# Reading substitutions at a minibinder interface

The target is a CdiI immunity protein domain-containing protein from Micromonosporaceae, possibly just one domain of it.

Target sequence: METNSWKGHVNGILYGIQFDQALDDTVVTRVADGVLGGLYPGDRAETLDALDQALRYSGPLNDQAETHHSEESIRAFLGRLSTVLSTRG

Starting minibinder, 92 residues: SLERLLDAFARVTGSEALVRLLLQQFEEPMTPDAPKEDLRRLKRSNRRFVEFQVEDAAEERARRGEPVSRAELREVKEALREVDAEIEALIQ

A model of the two together, with the target as the first chain:
Amino acid sequence: METNSWKGHVNGILYGIQFDQALDDTVVTRVADGVLGGLYPGDRAETLDALDQALRYSGPLNDQAETHHSEESIRAFLGRLSTVLSTRG
Amino acid sequence: SLERLLDAFARVTGSEALVRLLLQQFEEPMTPDAPKEDLRRLKRSNRRFVEFQVEDAAEERARRGEPVSRAELREVKEALREVDAEIEALIQ
């Protein structure tokens, strides 16, 4: 049962990375490990579904949370996160 | 205080993950030595995160016939105000 919308998932992820200066592979790994460890709402499948919806969304993602990361950086990060979560299972 | 906010947020969202995420963001920047800009960012991000997740939870609960009560909303807003004041004191 989904407890959050895809926007809620993105909002939570962006909140969790607010103090990371660069969204590099270390951050991607940390967030992926967090998803699999239950630190974020939803399991792997629910998170992948939310990421798929976010990456298809034509509007800005950087307004889903208070963030200093650029739209380009956010979308690249979410794409890498989706790839990592897809390959771990 | 933070404990009041965490309790109120937990009641509305029903999510231990979201509560841990909120708590996690306080572990580094809530010190007297934290950069002022990090504290200002935390203040803005806490408000946005809490409001966003509360609204998201309210929509889901309404769908289930378990709407968030006025008292639950008031408690979250009051607790958030207290945390904002604590962060502001560190900025000043």
């Amino acid at each position: 049962m989904e407890t959050n919308s895809w926007k809620g998932h993105v909002n939570g992820i962006l909140y969790g990375i607010q103090f990371d200066q660069a969204l590099d592979d270390t951050v991607v790994t940390r967030v992926a490990d967090g998803v699999l460890g239950g630190l974020y709402p939803g399991d792997r499948a629910e998170t992948l579904d939310a990421l798929d919806q976010a990456l298809r969304y034509s509007g800005p993602l950087n307004d889903q949370a208070e963030t200093h990361h650029s739209e380009e950086s956010i979308r690249a990060f979410l794409g890498r996160l989706s790839t990592v979560l897809s390959t771990r299972g | 205080s933070l404990e009041r906010l965490l309790d109120a947020f937990a009641r509305v969202t029903g999510s231990e993950a979201l509560v841990r995420l909120l708590l996690q963001q306080f572990e580094e920047p809530m010190t007297p030595d934290a950069p002022k800009e990090d504290l200002r960012r935390l203040k803005r991000s806490n408000r946005r995160f809490v409001e966003f997740q509360v609204e998201d939870a309210a929509e889901e609960r309404a769908r289930r016939g378990e709407p968030v009560s006025r008292a639950e909303l008031r408690e979250v807003k009051e607790a958030l105000r207290e945390v904002d004041a604590e962060i502001e004191a560190l900025i000043q």

The site centres on a helical stretch of the target bearing G8, N11, G12 and Y15. Around it, target loops supply N4 and S5, Q18 and F19, Y40 and P41, and D63 through E66. The binder faces this surface with helices 2 and 3.

Every structure and outcome here reflects a computed view of the interface rather than a laboratory measurement. Each variant makes substitutions in the best binder so far, called the reference.

## 1. R44D

Problem: Would R44D disrupt binding to the target?

Solution: Yes, predicted binding suffers. On helix 3, R44 forms a salt bridge with target E66, whereas aspartate makes no lasting contact. Placing one acid near another probably hurts, even though binder R48 takes over the bridge. The start remains the reference.

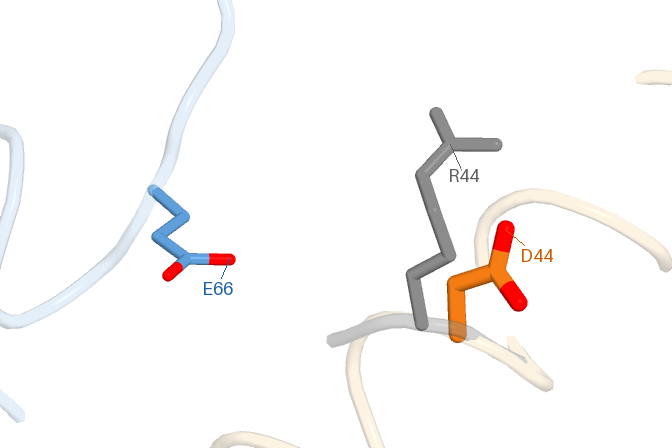
R44D beside target E66, with the old side chain gray, the new one orange and the target blue. Each close-up shows one of several predicted models, with close polar atoms joined by dashes; the discussion ignores those that don't recur across predictions.

## 2. R48Y

Problem: Is it true that R48Y would leave binding unaffected?

Solution: Yes, predicted binding is essentially unaffected. On helix 3, tyrosine preserves arginine's hydrogen bond to the target's D63 backbone and its packing against A65 and E66, and adds Q64. Those retained contacts may explain the tie. R48 stays.

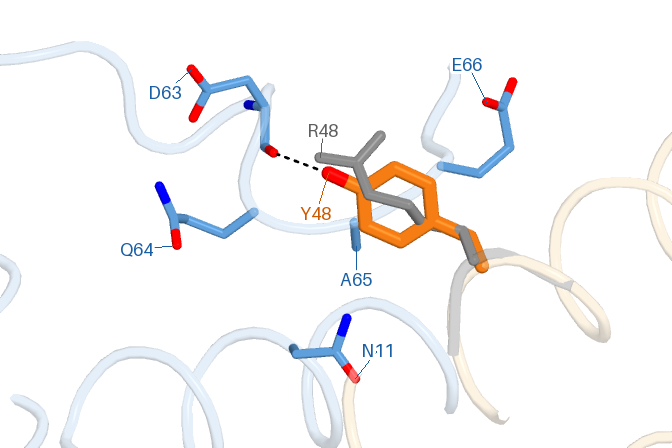
R48Y near target D63, Q64, A65 and E66.

## 3. P29I

Problem: Where does the P29I variant stand relative to the reference?

Solution: Ahead of it in predicted binding. Both residues rest against target F19, and a few contacts elsewhere disappear, so contacts alone do not explain the gain. Isoleucine may suit helix 2 better than proline while offering the ring a branched, nonpolar surface. P29I is carried forward.

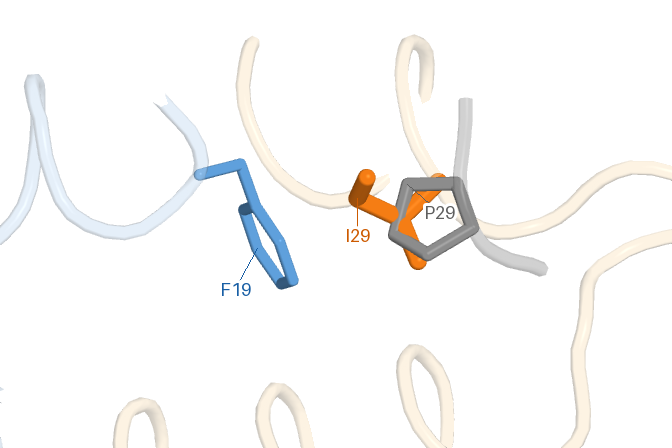
P29I beside target F19.

## 4. R48D

Problem: Does R48D weaken binding?

Solution: No, modelled binding looks unaffected. Aspartate hydrogen-bonds to the target backbone at E66 instead of D63 and still lies against A65 and E66. Positive charge therefore seems dispensable at this position in this reference, which stays unchanged.

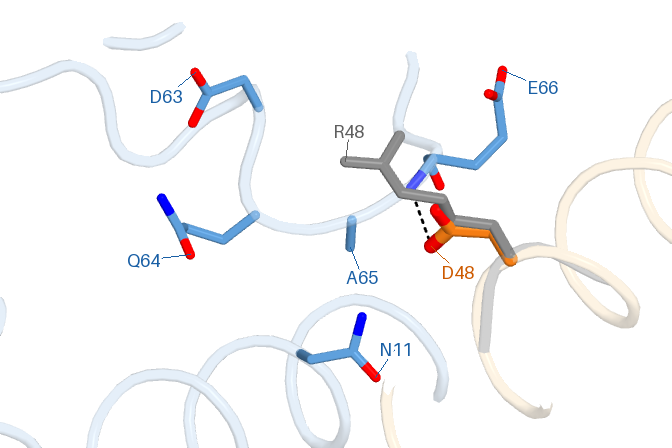
R48D near target D63, A65 and E66.

## 5. R20L

Problem: Is the R20L variant a poorer binder than the reference?

Solution: No, it is predicted to be equivalent. On helix 2, R20 only grazes target G38 and L39, and leucine just brushes L39, so little seems to be at stake. R20 stays.

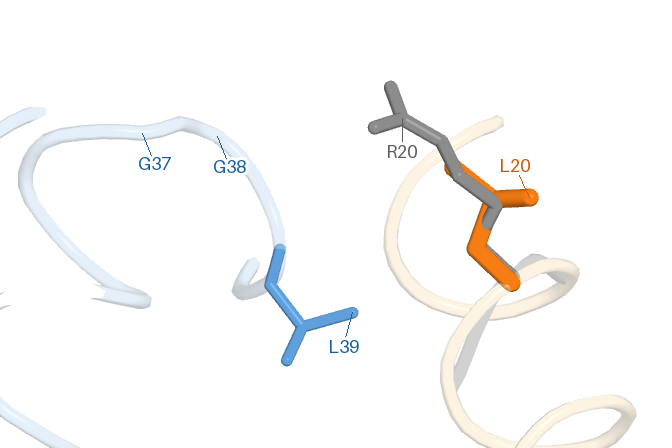
R20L near target G38 and L39.

## 6. Q25H

Problem: Would Q25H disrupt binding to the target?

Solution: Yes, binding is predicted to weaken. On helix 2, Q25 leans on target Y15 and hydrogen-bonds to Q18. Histidine keeps both interactions and adds the target's G16, F19 and Y15 backbone. The contacts do not explain the loss, though a rigid ring may fit less comfortably. Q25 stays.

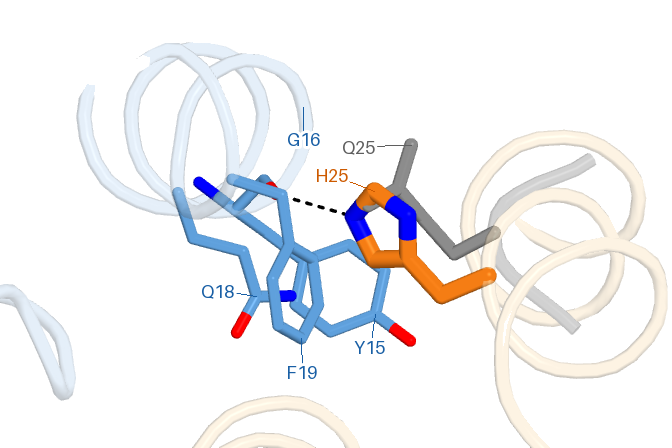
Q25H among target Y15, G16, Q18 and F19.

## 7. S45K and F49M

Problem: Is it true that S45K with F49M would leave binding unaffected?

Solution: No, predicted binding drops sharply. Both positions lie on helix 3. Lysine loses serine's contact with target Y15 and bonds to the Q18 backbone, while methionine still meets Y15 but lacks an aromatic ring. Crowding at 45, poorer packing at 49, or both could be responsible. Neither substitution is kept.

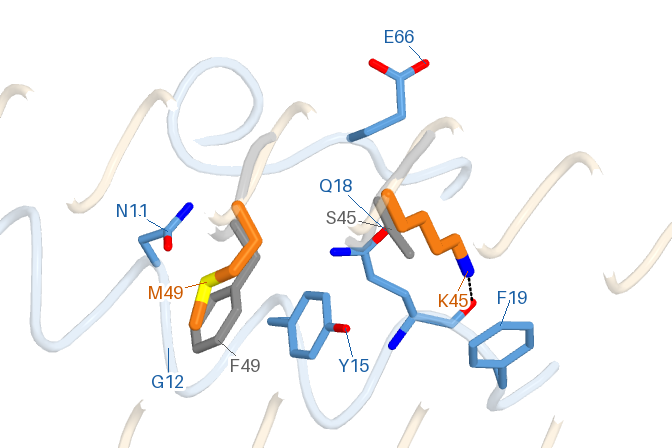
S45K and F49M near target Y15, Q18 and E66.

## 8. L21M and S45G

Problem: Where does the variant with L21M and S45G stand relative to the reference?

Solution: Ahead of it in computed binding. On helix 2, methionine covers target G12, Y15 and Y40, as leucine does. Glycine gives up serine's hydrogen bond to target Q18, while binder R41 gains one to that residue's backbone. A flexible chain at 21 or extra room at 45 may let the helices settle, but their effects cannot be separated. Both are carried forward.

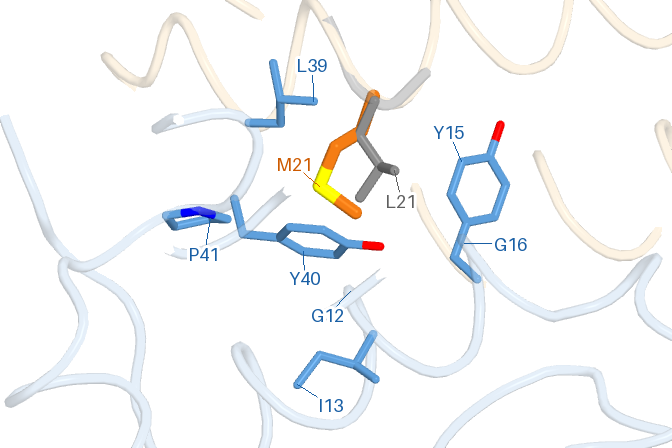
L21M near target G12, Y15 and Y40.

## 9. R41Q and F52V

Problem: Does R41Q with F52V weaken binding?

Solution: No, this helix 3 pair is predicted to strengthen it. Glutamine stays against target F19 and hydrogen-bonds to Q18 and the E66 backbone, replacing arginine's bonds to the Q18 backbone and H68. Valine retains target N11 but gives up K7, G8 and Q64, and binder R44 loses its salt bridge. Better polar geometry or reduced bulk might outweigh those losses. The pair enters the reference.

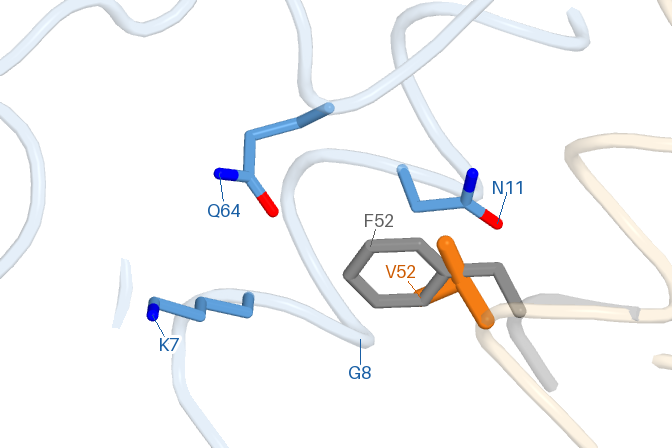
F52V near target K7, G8, N11 and Q64.

## 10. G45S and Q53N

Problem: Is the variant with G45S and Q53N a poorer binder than the reference?

Solution: Yes, it is predicted to be far poorer. Serine recovers its bond to target Q18. Further along helix 3, asparagine loses glutamine's hydrogen bonds to target N11 and the G8 backbone, presumably because it is one carbon shorter. Binder R44 and R48 also lose their packing against target E66. Either substitution may contribute, and neither is kept.

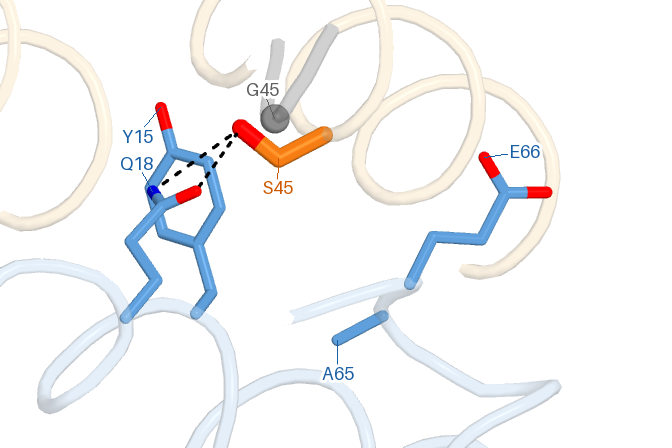
G45S near target Y15, Q18 and E66.

## 11. G14V

Problem: Would G14V disrupt binding to the target?

Solution: No, predicted binding looks undisturbed. This binder loop position makes no persistent target contact with either residue, which likely explains its indifference. G14 stays.

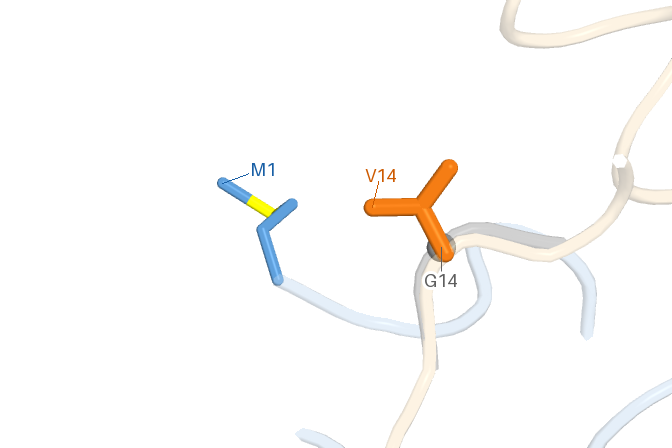
G14V with target M1.

## 12. V52T

Problem: Is it true that V52T would leave binding unaffected?

Solution: No, binding is expected to drop. Threonine touches target N11 as valine does, though binder R44 loses contact with target E66. The two side chains have similar shapes, so the cost may come from partly burying a hydroxyl without a partner on the target. V52 stays.

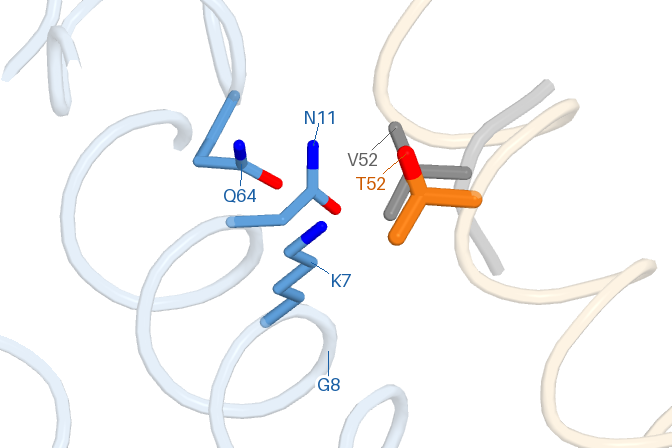
V52T near target K7, G8 and N11.

## 13. I29V

Problem: Where does the I29V variant stand relative to the reference?

Solution: Level with it in predicted binding. Valine still reaches target F19, suggesting that isoleucine's extra carbon is unnecessary. I29 stays.

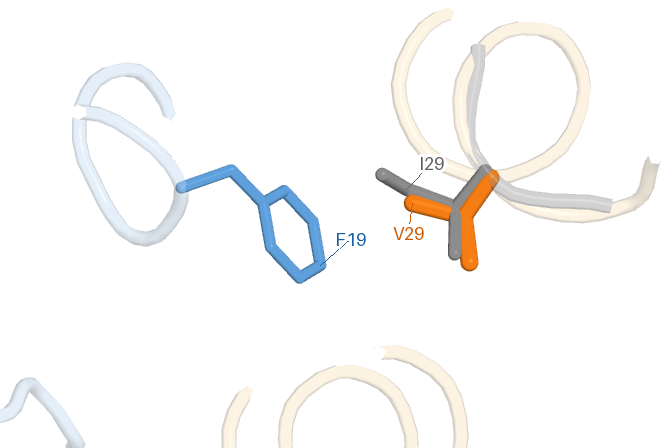
I29V beside target F19.

## 14. I29L and Q53R

Problem: Does I29L with Q53R weaken binding?

Solution: Yes, in the prediction it does. Leucine keeps the contact with target F19. Arginine retains the bond to the target's G8 backbone but trades N11 for N4. Losing target N11 or changing the branching at 29 could be costly, despite added contacts from binder Q41. Neither substitution is kept.

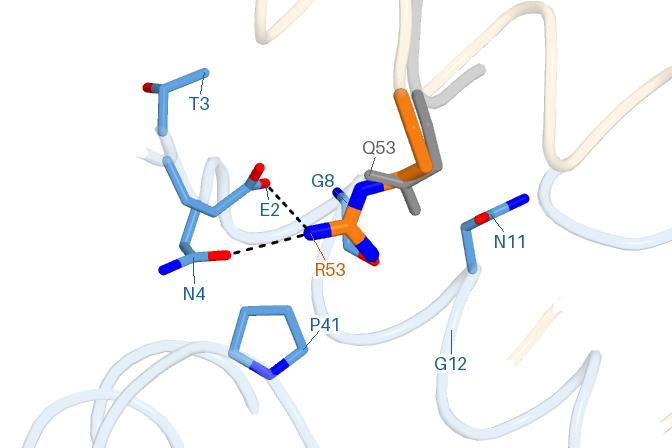
Q53R near target N4, G8 and N11.

## 15. I29L and D56E

Problem: Is the variant with I29L and D56E a poorer binder than the reference?

Solution: Yes, it is modelled as poorer. Leucine again meets target F19. On helix 3, D56 hydrogen-bonds to both the side chain and backbone of target S5, whereas the longer glutamate loses the backbone bond and touches G8. This variant alone cannot assign the loss to either substitution. The reference stands.

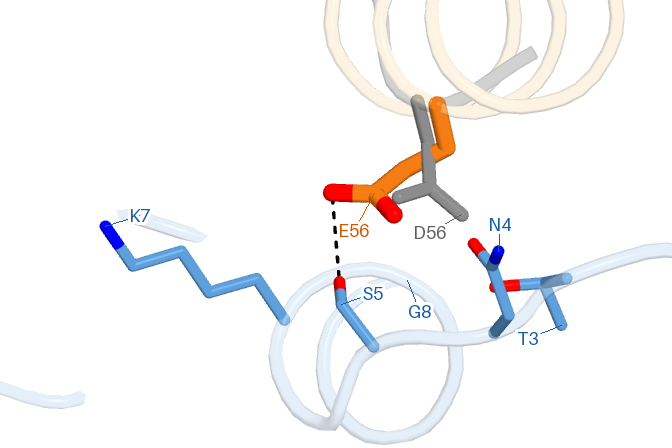
D56E near target S5 and G8.

## 16. R48Y

Problem: Would R48Y disrupt binding in the present reference?

Solution: Yes, this time predicted binding falls. Tyrosine still lies against target A65 and E66, but it bonds to E66 instead of the D63 backbone, and binder R44 loses its packing there. Since variant 4 tolerates losing the bond to target D63, the changed surroundings probably matter. A neutral substitution need not stay neutral in another background. R48 stays.

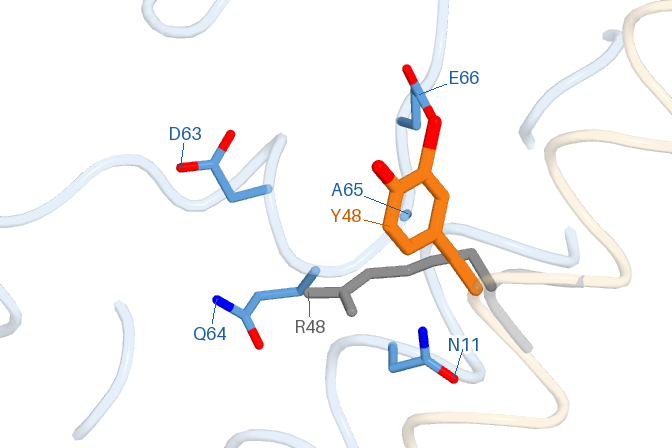
R48Y beside target D63, A65 and E66.

## 17. D56E

Problem: Is it true that D56E alone would leave binding unaffected?

Solution: Yes, computed binding is essentially unaffected. Glutamate gives up the bonds to target S5 and rests against N4 and G8, while binder R63 gains a possibly compensating salt bridge with target E2. This points to I29L, alone or in combination, as the liability in variant 15. D56 stays.

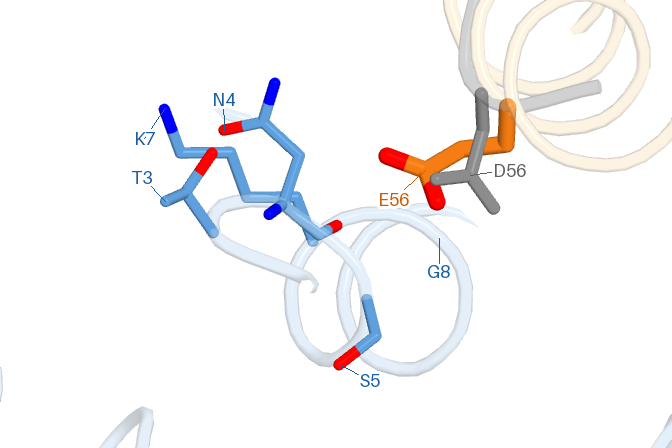
D56E near target N4, S5 and G8.

## 18. F49V and V52M

Problem: Where does the variant with F49V and V52M stand relative to the reference?

Solution: Far behind it in predicted binding. Valine at 49 keeps target Y15 and gains N11 but loses G12. Methionine at 52 extends beyond target N11 to K7 and Q64. Removing the ring may leave a gap over the target's glycine, although added bulk at 52 could also hurt. Neither substitution is kept.

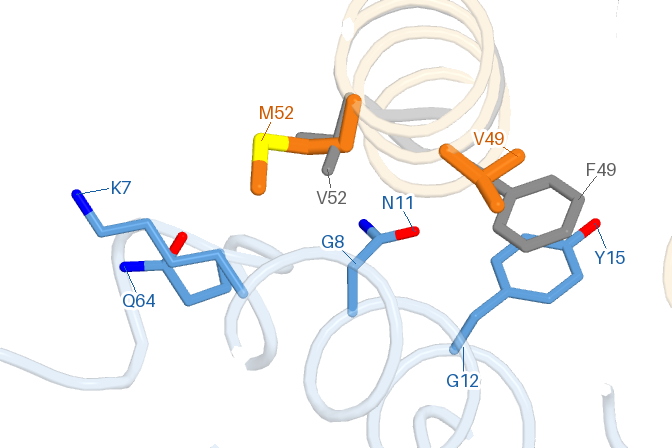
F49V and V52M near target K7, N11, G12, Y15 and Q64.

## What this target wants from a binder

The best design is variant 9, which carries L21M, P29I, R41Q, S45G and F52V and is predicted to bind far better than the start.

Final sequence: SLERLLDAFARVTGSEALVRMLLQQFEEIMTPDAPKEDLRQLKRGNRRFVEVQVEDAAEERARRGEPVSRAELREVKEALREVDAEIEALIQ

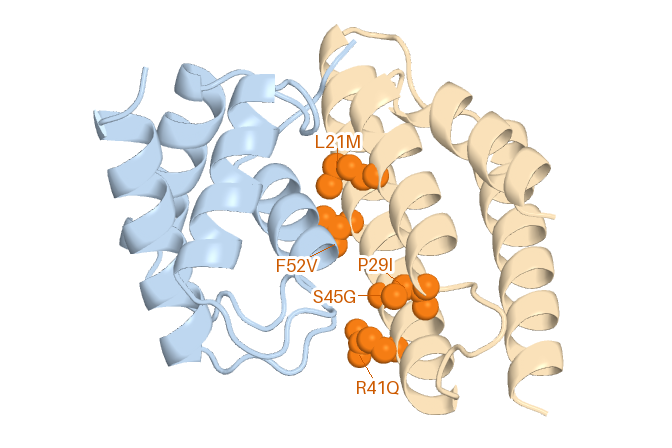
The final complex, with the target pale blue, the binder pale orange and side chains that differ from the start as orange spheres.

The predictions favor nonpolar cover for target G12, Y15 and Y40, supplied by binder M21 and F49, with isoleucine or valine at binder position 29 against target F19. They also favor compact residues at binder positions 45 and 52, although G45 and V52 each arrive with a second substitution.

Around that core, the favored design uses polar side chains of suitable reach. Binder Q25 and Q41 bond to target Q18, binder N46 to target Y15, and binder Q53 to target N11 and the G8 backbone. Binder positions 14 and 20 tolerate the substitutions tried, and 56 accepts either acid.

In the binder, the predictions disfavor aspartate at 44, histidine at 25, threonine at 52, tyrosine at 48 in the final background, and probably leucine at 29. Every variant that replaces F49 or Q53 also fares worse, so both are best retained, though that evidence comes only from paired substitutions.